Side-chain choices in a nanobody against nucleoid-associated protein KQ51_00361

How does a binder cover a surface where charged and oily side chains lie side by side? This site on the nucleoid-associated protein KQ51_00361, from Mycoplasmatota, combines helices with a short stretch of hydrophobic strand. Burying nonpolar groups is generally favorable, but burying a charge is costly unless a partner replaces the water it loses.

Target sequence: MNPSMMKKLQKMQKDMVSAQKELEASIFYGSAGGKMVTVEFTGDKRMQNVAIDPEAIESKEDIEMLQDTIIAAVNDCIKKIDQETESVMSQFTGGGIPGLF

Starting nanobody (VHH) sequence: QVQLQESGGGLVQPGSSLRLSCAASGFTFGDYRMHWVRQAPGKGPEWVSSISWDGDIINYATSVKGRFSISRDNPSKTLYLQMNSLRPEDSAVYYCAASPDFLGLGRGIEYDYRGQGTQVTVSS

Every structure and outcome here is computed, and none has experimental confirmation. Residues are numbered sequentially along each chain, not by an antibody scheme. All replacements are in the binder, and each mutant is made from and compared with the best design so far, initially the starting nanobody.

1. Which tag fits the R107→Q mutant: better, worse or tie? Prediction: Worse, by far. In the starting design, R107 of the CDR3 loop rests against target E22, on a helix. Glutamine is polar but uncharged, and the mutant cannot be placed reliably on the target. A positive charge probably suits this acidic neighbor.

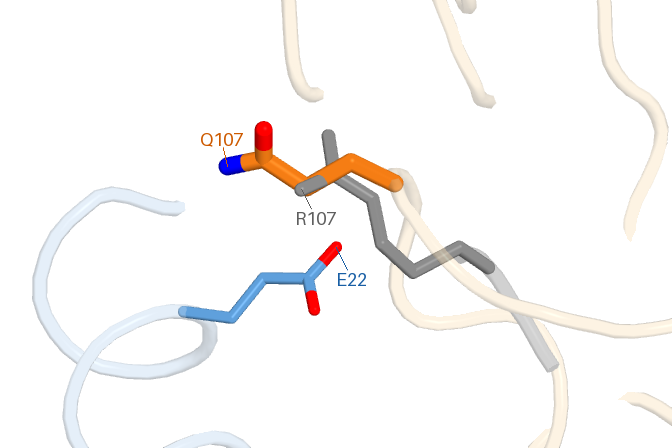
R107→Q beside target E22, with the old side chain in gray, the new one in orange and the target in blue. Only one of the repeated predictions is pictured each time, with dashes for its possible hydrogen bonds; a bond that most other predictions lack is treated as absent in the text.

2. Suppose you might order D54→T: should you expect better or worse binding? Prediction: Worse; binding drops sharply. D54, in CDR2, only grazes target K80, yet with threonine no dependable binding arrangement emerges. Aspartate may attract the lysine from a distance or help shape the loop.

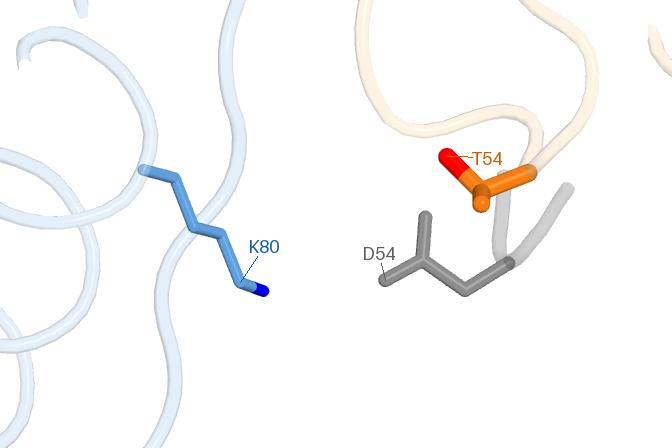
D54→T beside target K80.

3. Does L103→S/R107→N outperform the best design so far? Prediction: No, it underperforms. In CDR3, L103 brushes target Q91 and R107 lies against target E22, while the new residues' contacts are uncertain. Losing the arginine's charge may matter again, but the two effects cannot be separated.

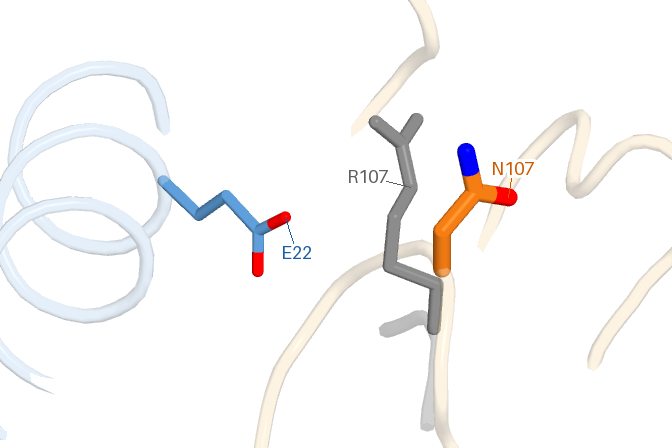
R107→N beside target E22.

4. Is D56→V better, worse or a tie? Prediction: Far worse. D56, in CDR2, forms a backbone-to-backbone hydrogen bond with target Y29, sits against target Y29 and K80, and makes a salt bridge to that lysine. Valine cannot supply the charge pair, a likely reason the mutant has no well-defined position on the target.

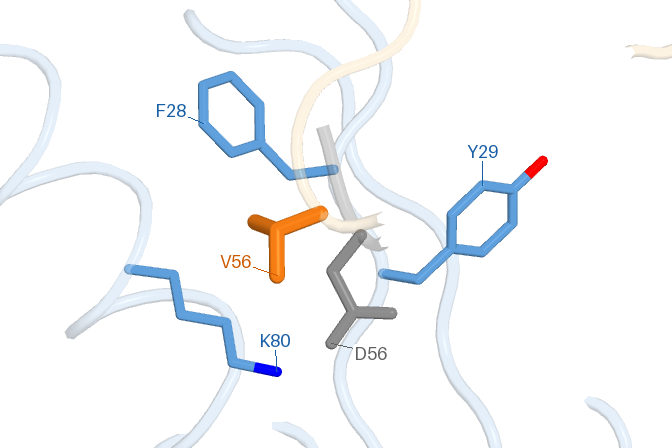
D56→V with target F28, Y29 and K80.

5. Would ordering D56→Y/G104→D get you a better or worse binder? Prediction: A much worse one. Tyrosine gives up the salt bridge to target K80. Aspartate adds bulk and charge in CDR3, where G104 skims target V88 and Q91. The resulting complex is uncertain, and either replacement could be responsible.

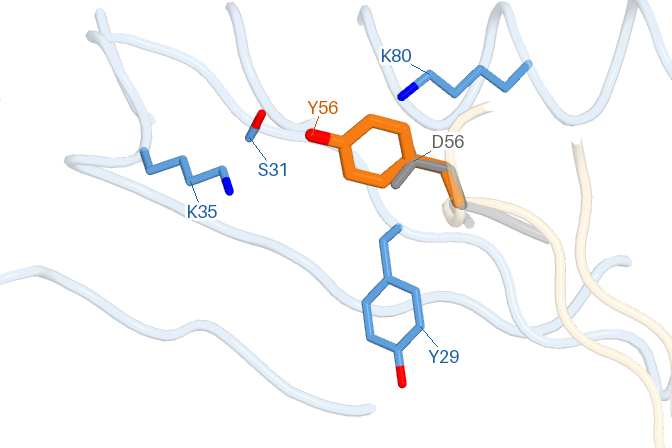
D56→Y with target Y29, S31, K35 and K80.

6. Does D56→G/I58→T beat the best design so far? Prediction: No, it falls far behind. Both original CDR2 residues pair their backbones with the target strand, D56 at target Y29 and I58 at target I27. The mutant finds no convincing fit, perhaps because glycine removes the charge and threonine offers less nonpolar surface.

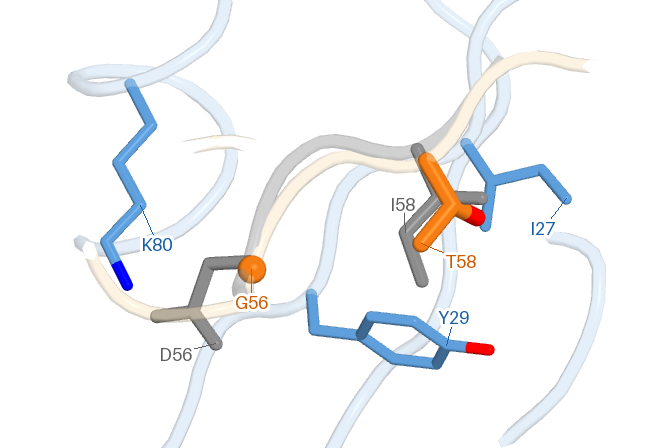
D56→G/I58→T overlaid on the earlier design's pose, with target I27, Y29 and K80.

7. How would you tag D54→Q/L103→K: better, worse or tie? Prediction: Worse. D54 and L103 lightly touch target K80 and Q91, respectively, and their replacements cannot be located with confidence. Both changes make the binder more positive, which might be unwelcome near target K80. The starting design still leads.

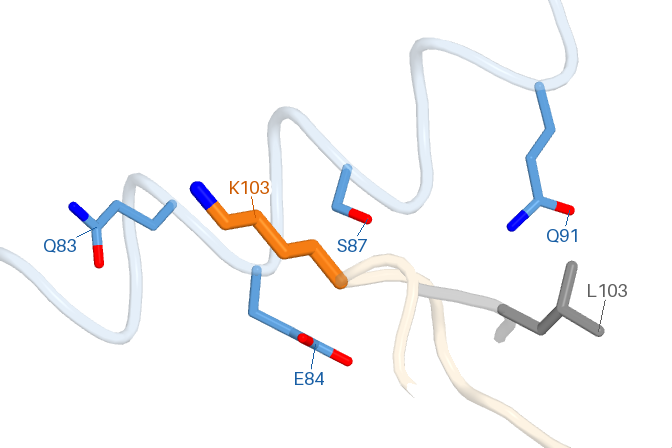
L103→K overlaid on the earlier design's pose, with target Q83, E84, S87 and Q91.

8. If you order I58→L, should you expect better or worse binding? Prediction: Better; binding improves. This CDR2 position keeps its backbone hydrogen bond to target I27, while its side-chain contact shifts from target I27 to Y29. Binder L105 also settles against target E22. Leucine branches farther from the backbone than isoleucine, which may ease the fit along the strand. L58 is carried forward.

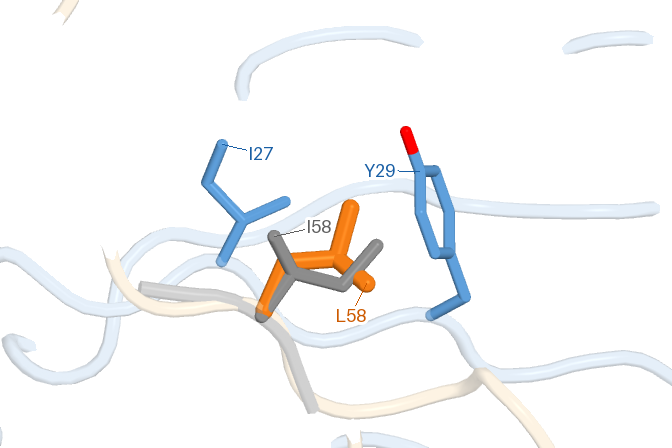
I58→L with target I27 and Y29.

9. Does G55→L/G104→Y outperform the best design so far? Prediction: No, it underperforms. Position 55, in CDR2, grazes target Y29 either way. G104 has no consistent partner in the L58 design, whereas Y104 leans on target Q91. Binder L105 also gains contact with target L23, and R107 hydrogen-bonds to the backbone of target D15. These gains do not explain the decline; the loops may need glycine's flexibility.

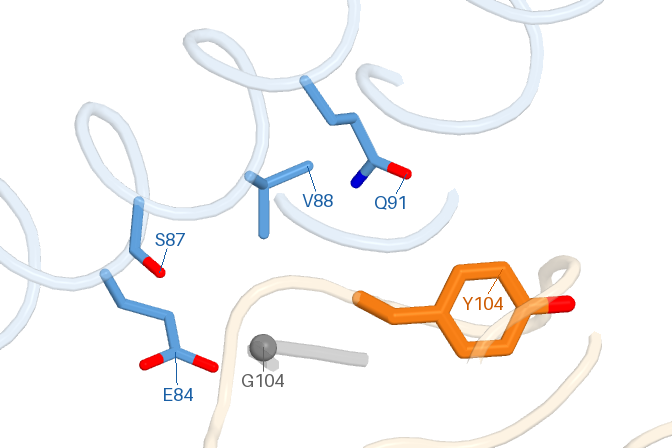
G104→Y with target E84, S87, V88 and Q91.

10. Better, worse or tie for R107→M? Prediction: Worse. Here R107 makes only glancing contact with target D15, A19 and E22, while methionine nestles against target D15, S18 and A19. Closer packing apparently does not repay the loss of a positive charge near two acidic side chains.

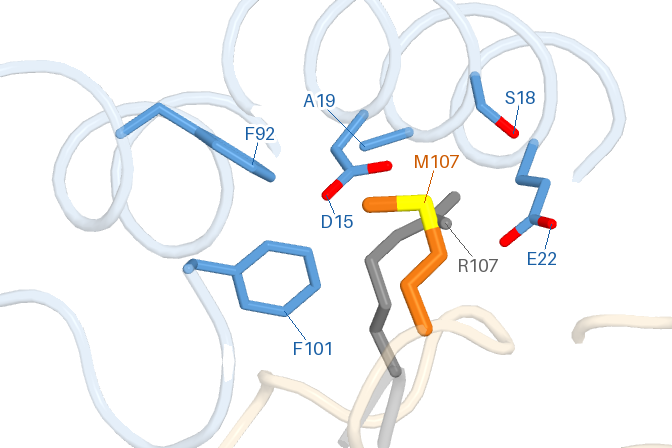
R107→M with target residues including D15, S18, A19 and E22.

11. You are considering G104→K: will it bind better or worse? Prediction: Worse; binding drops steeply. G104 holds no lasting contact with the target, yet lysine here leaves the complex poorly defined. Since this replacement comes alone, it suggests that CDR3 depends on glycine's small size or backbone freedom.

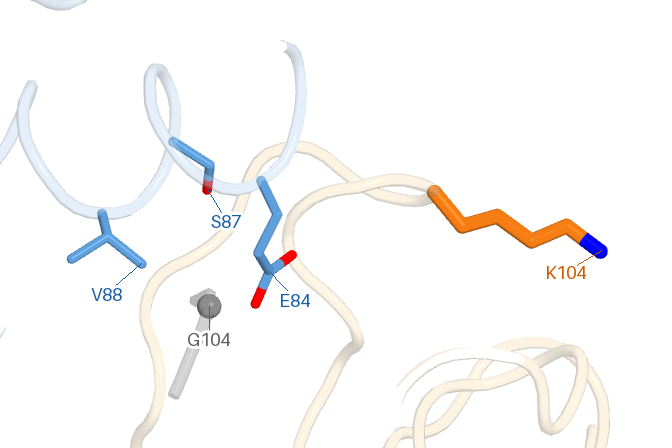
G104→K overlaid on the earlier design's pose, with target E84, S87 and V88.

12. Does R33→Q/G104→Q outdo the best design so far? Prediction: No, it does far worse. R33, in CDR1, forms a salt bridge with target E84 that neutral glutamine cannot reproduce. No reliable arrangement emerges, but the glycine at 104 is lost too, so the cost of breaking the bridge is not isolated.

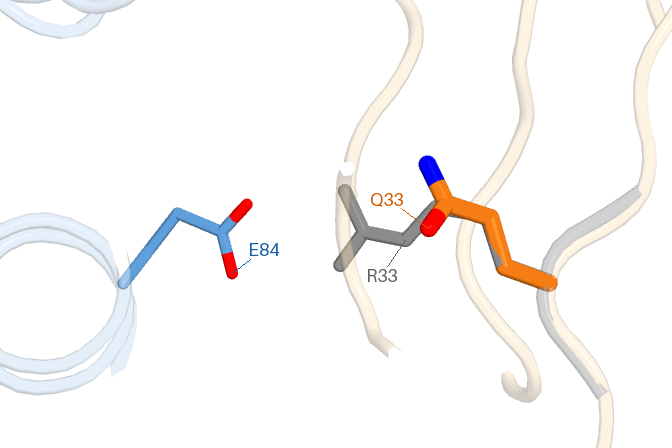
R33→Q overlaid on the earlier design's pose, with target E84.

13. Which tag fits D56→V now that L58 is present: better, worse or tie? Prediction: Far worse. D56 still bonds to the backbone of target Y29 and pairs with target K80, and valine again leaves the binder's placement in doubt. Leucine at 58 does not appear to make the aspartate dispensable.

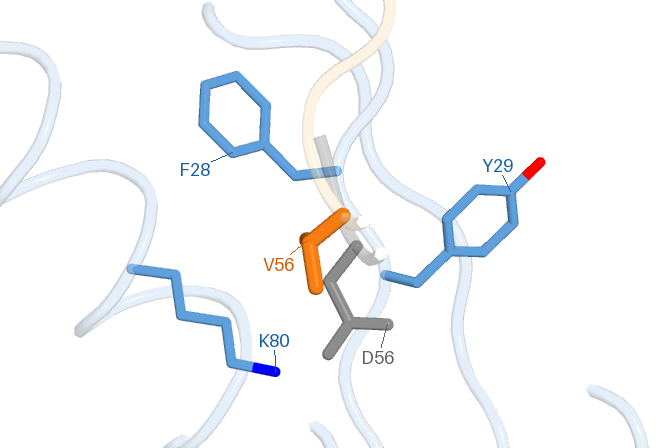
D56→V with target F28, Y29 and K80.

14. Would an order of D56→G/L58→I bring better or worse binding? Prediction: Much worse. Glycine removes the salt bridge to target K80, and isoleucine restores the less favored side chain beside the target strand. The new contacts are unresolved, but the outcome agrees with the single replacements at both positions.

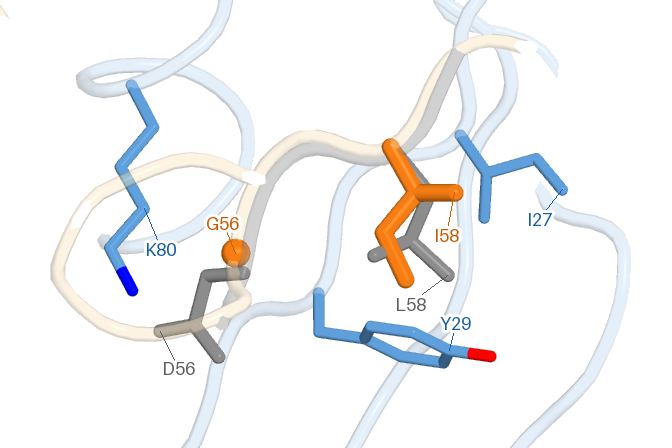
D56→G/L58→I overlaid on the earlier design's pose, with target I27, Y29 and K80.

15. Does L58→I/G104→V outperform the best design so far? Prediction: No, it underperforms badly. I58 keeps the backbone bond but rests on target I27 instead of Y29, and V104 meets target Q91. Binder N59 gains a hydrogen bond to the backbone of target E22, while binder L105 loses contact with target V88. Valine may distort CDR3, adding to the cost of giving up L58.

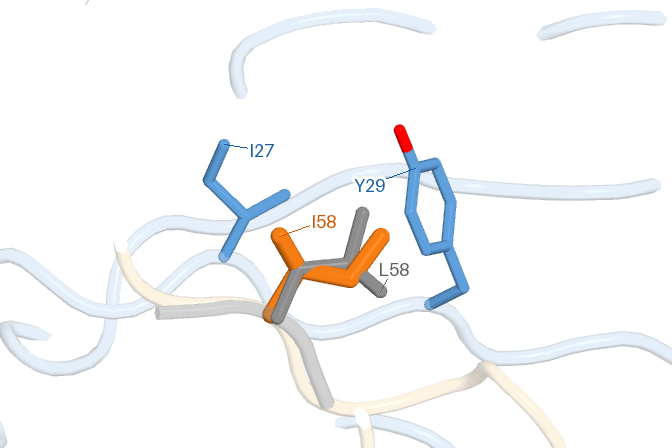
L58→I with target I27 and Y29.

16. Is R33→Y/D54→P better, worse or a tie? Prediction: Worse, by a wide margin. Tyrosine forfeits the salt bridge to target E84, and proline removes a negative charge near target K80 while restricting the CDR2 backbone. Either could explain why the mutant lacks a settled position.

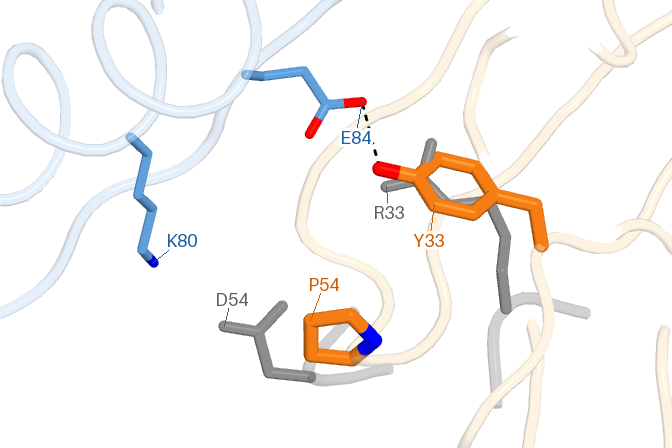
R33→Y/D54→P with target K80 and E84.

17. Before ordering W53→H/L103→T, would you expect better or worse binding? Prediction: Better; binding improves greatly. Neither tryptophan nor histidine at 53, in CDR2, consistently touches the target. Position 103 trades a faint contact with target Q91 for one with target S87, and binder framework residue K65 comes to rest on target A25. These modest shifts do not explain so large a gain, though smaller, more polar side chains may suit the interface rim. Both replacements are carried forward.

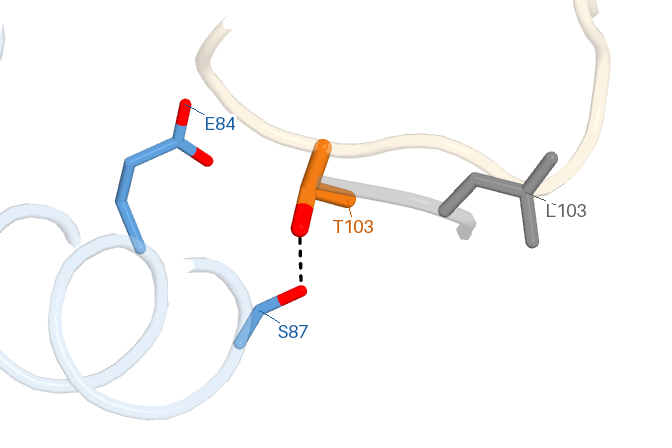
L103→T with target E84 and S87, the old binder overlaid on the new pose.

18. Does T103→L/R107→A beat the best design so far? Prediction: No, it falls far short. In the current design R107 forms a salt bridge with target E22, whereas alanine merely brushes target D15. L103 again skims target Q91. Binder K65 swaps its packing against target A25 for a hydrogen bond to that residue's backbone, and binder L105 loses contact with target A19. The missing charge is a plausible cause, though the restored leucine may contribute.

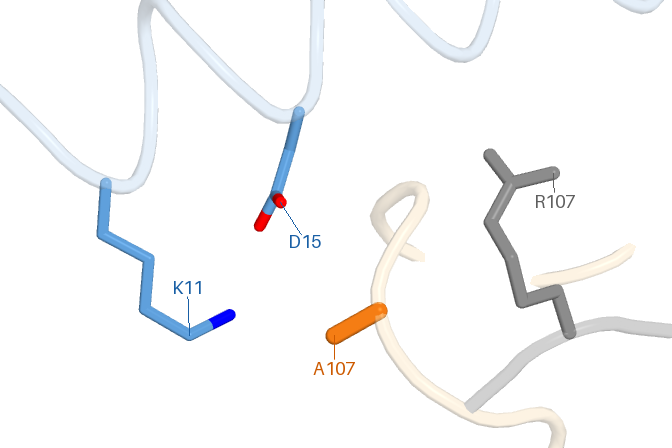
R107→A with target K11 and D15, the old binder overlaid on the new pose.

19. Which tag fits F102→T/L105→F: better, worse or tie? Prediction: Better. In CDR3, F102 has no regular partner at this stage, while T102 makes a backbone hydrogen bond with target S87. L105 lies against target A19 and V88; F105 spans target E22, L23, E84 and V88 and adds a backbone hydrogen bond with target Q91. Binder N59 gains a hydrogen bond to target E84, and binder T62 a backbone one to target E22. The broad ring may cover the helices more fully, although neither replacement is tested alone. Both are kept.

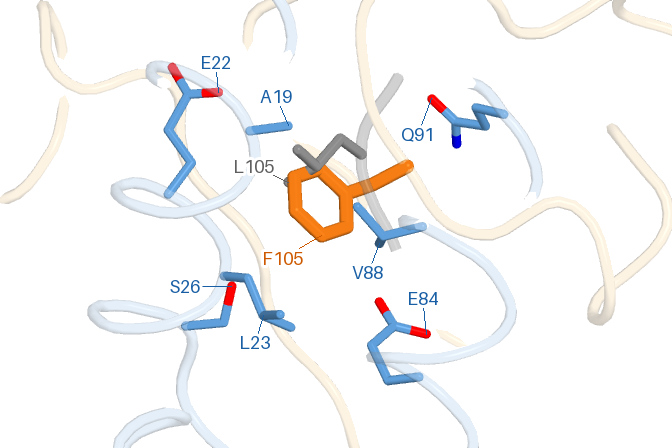
L105→F with target residues including E22, L23, E84, V88 and Q91.

The best design overall is mutant 19, which carries W53→H/I58→L/F102→T/L103→T/L105→F. It is predicted to bind far better than the start, and its interface is modelled with confidence.

Final sequence: QVQLQESGGGLVQPGSSLRLSCAASGFTFGDYRMHWVRQAPGKGPEWVSSISHDGDILNYATSVKGRFSISRDNPSKTLYLQMNSLRPEDSAVYYCAASPDTTGFGRGIEYDYRGQGTQVTVSS

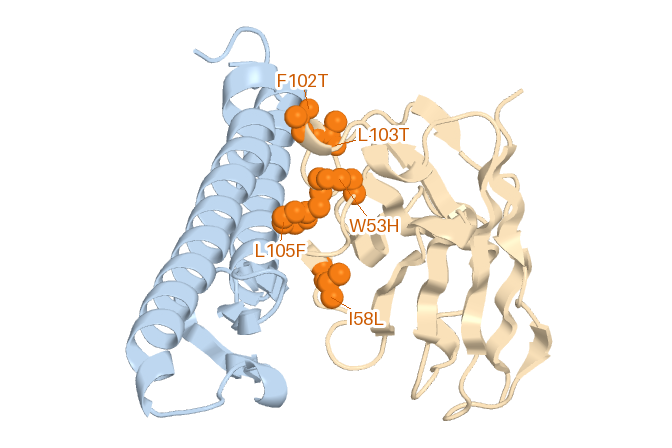
The whole final complex, with the target in pale blue, the binder in pale orange and the side chains that differ from the start as orange spheres.

What does this target want from a binder? The predictions favor three charge pairs: binder D56 with target K80, binder R107 with target E22, and binder R33 with target E84. Single replacements support keeping D56 and R107, while R33 changes only alongside other positions. Along the target strand, they favor CDR2 backbone pairing at 56 and 58, with leucine preferred over isoleucine at 58, although in the final complex this leucine rests on target I27 rather than Y29. Between them, hydrophobic binder I57 lies against target F28 and E84.

Across the helices, the favored design places an aromatic ring at 105 and small polar threonines at 102 and 103, which make backbone hydrogen bonds with target S87 and Q91. These choices, like histidine at 53, are supported only in pairs. The predictions argue against neutralizing binder D54, D56 or R107, and against replacing the glycine at 104, even when a new side chain adds contact with the target.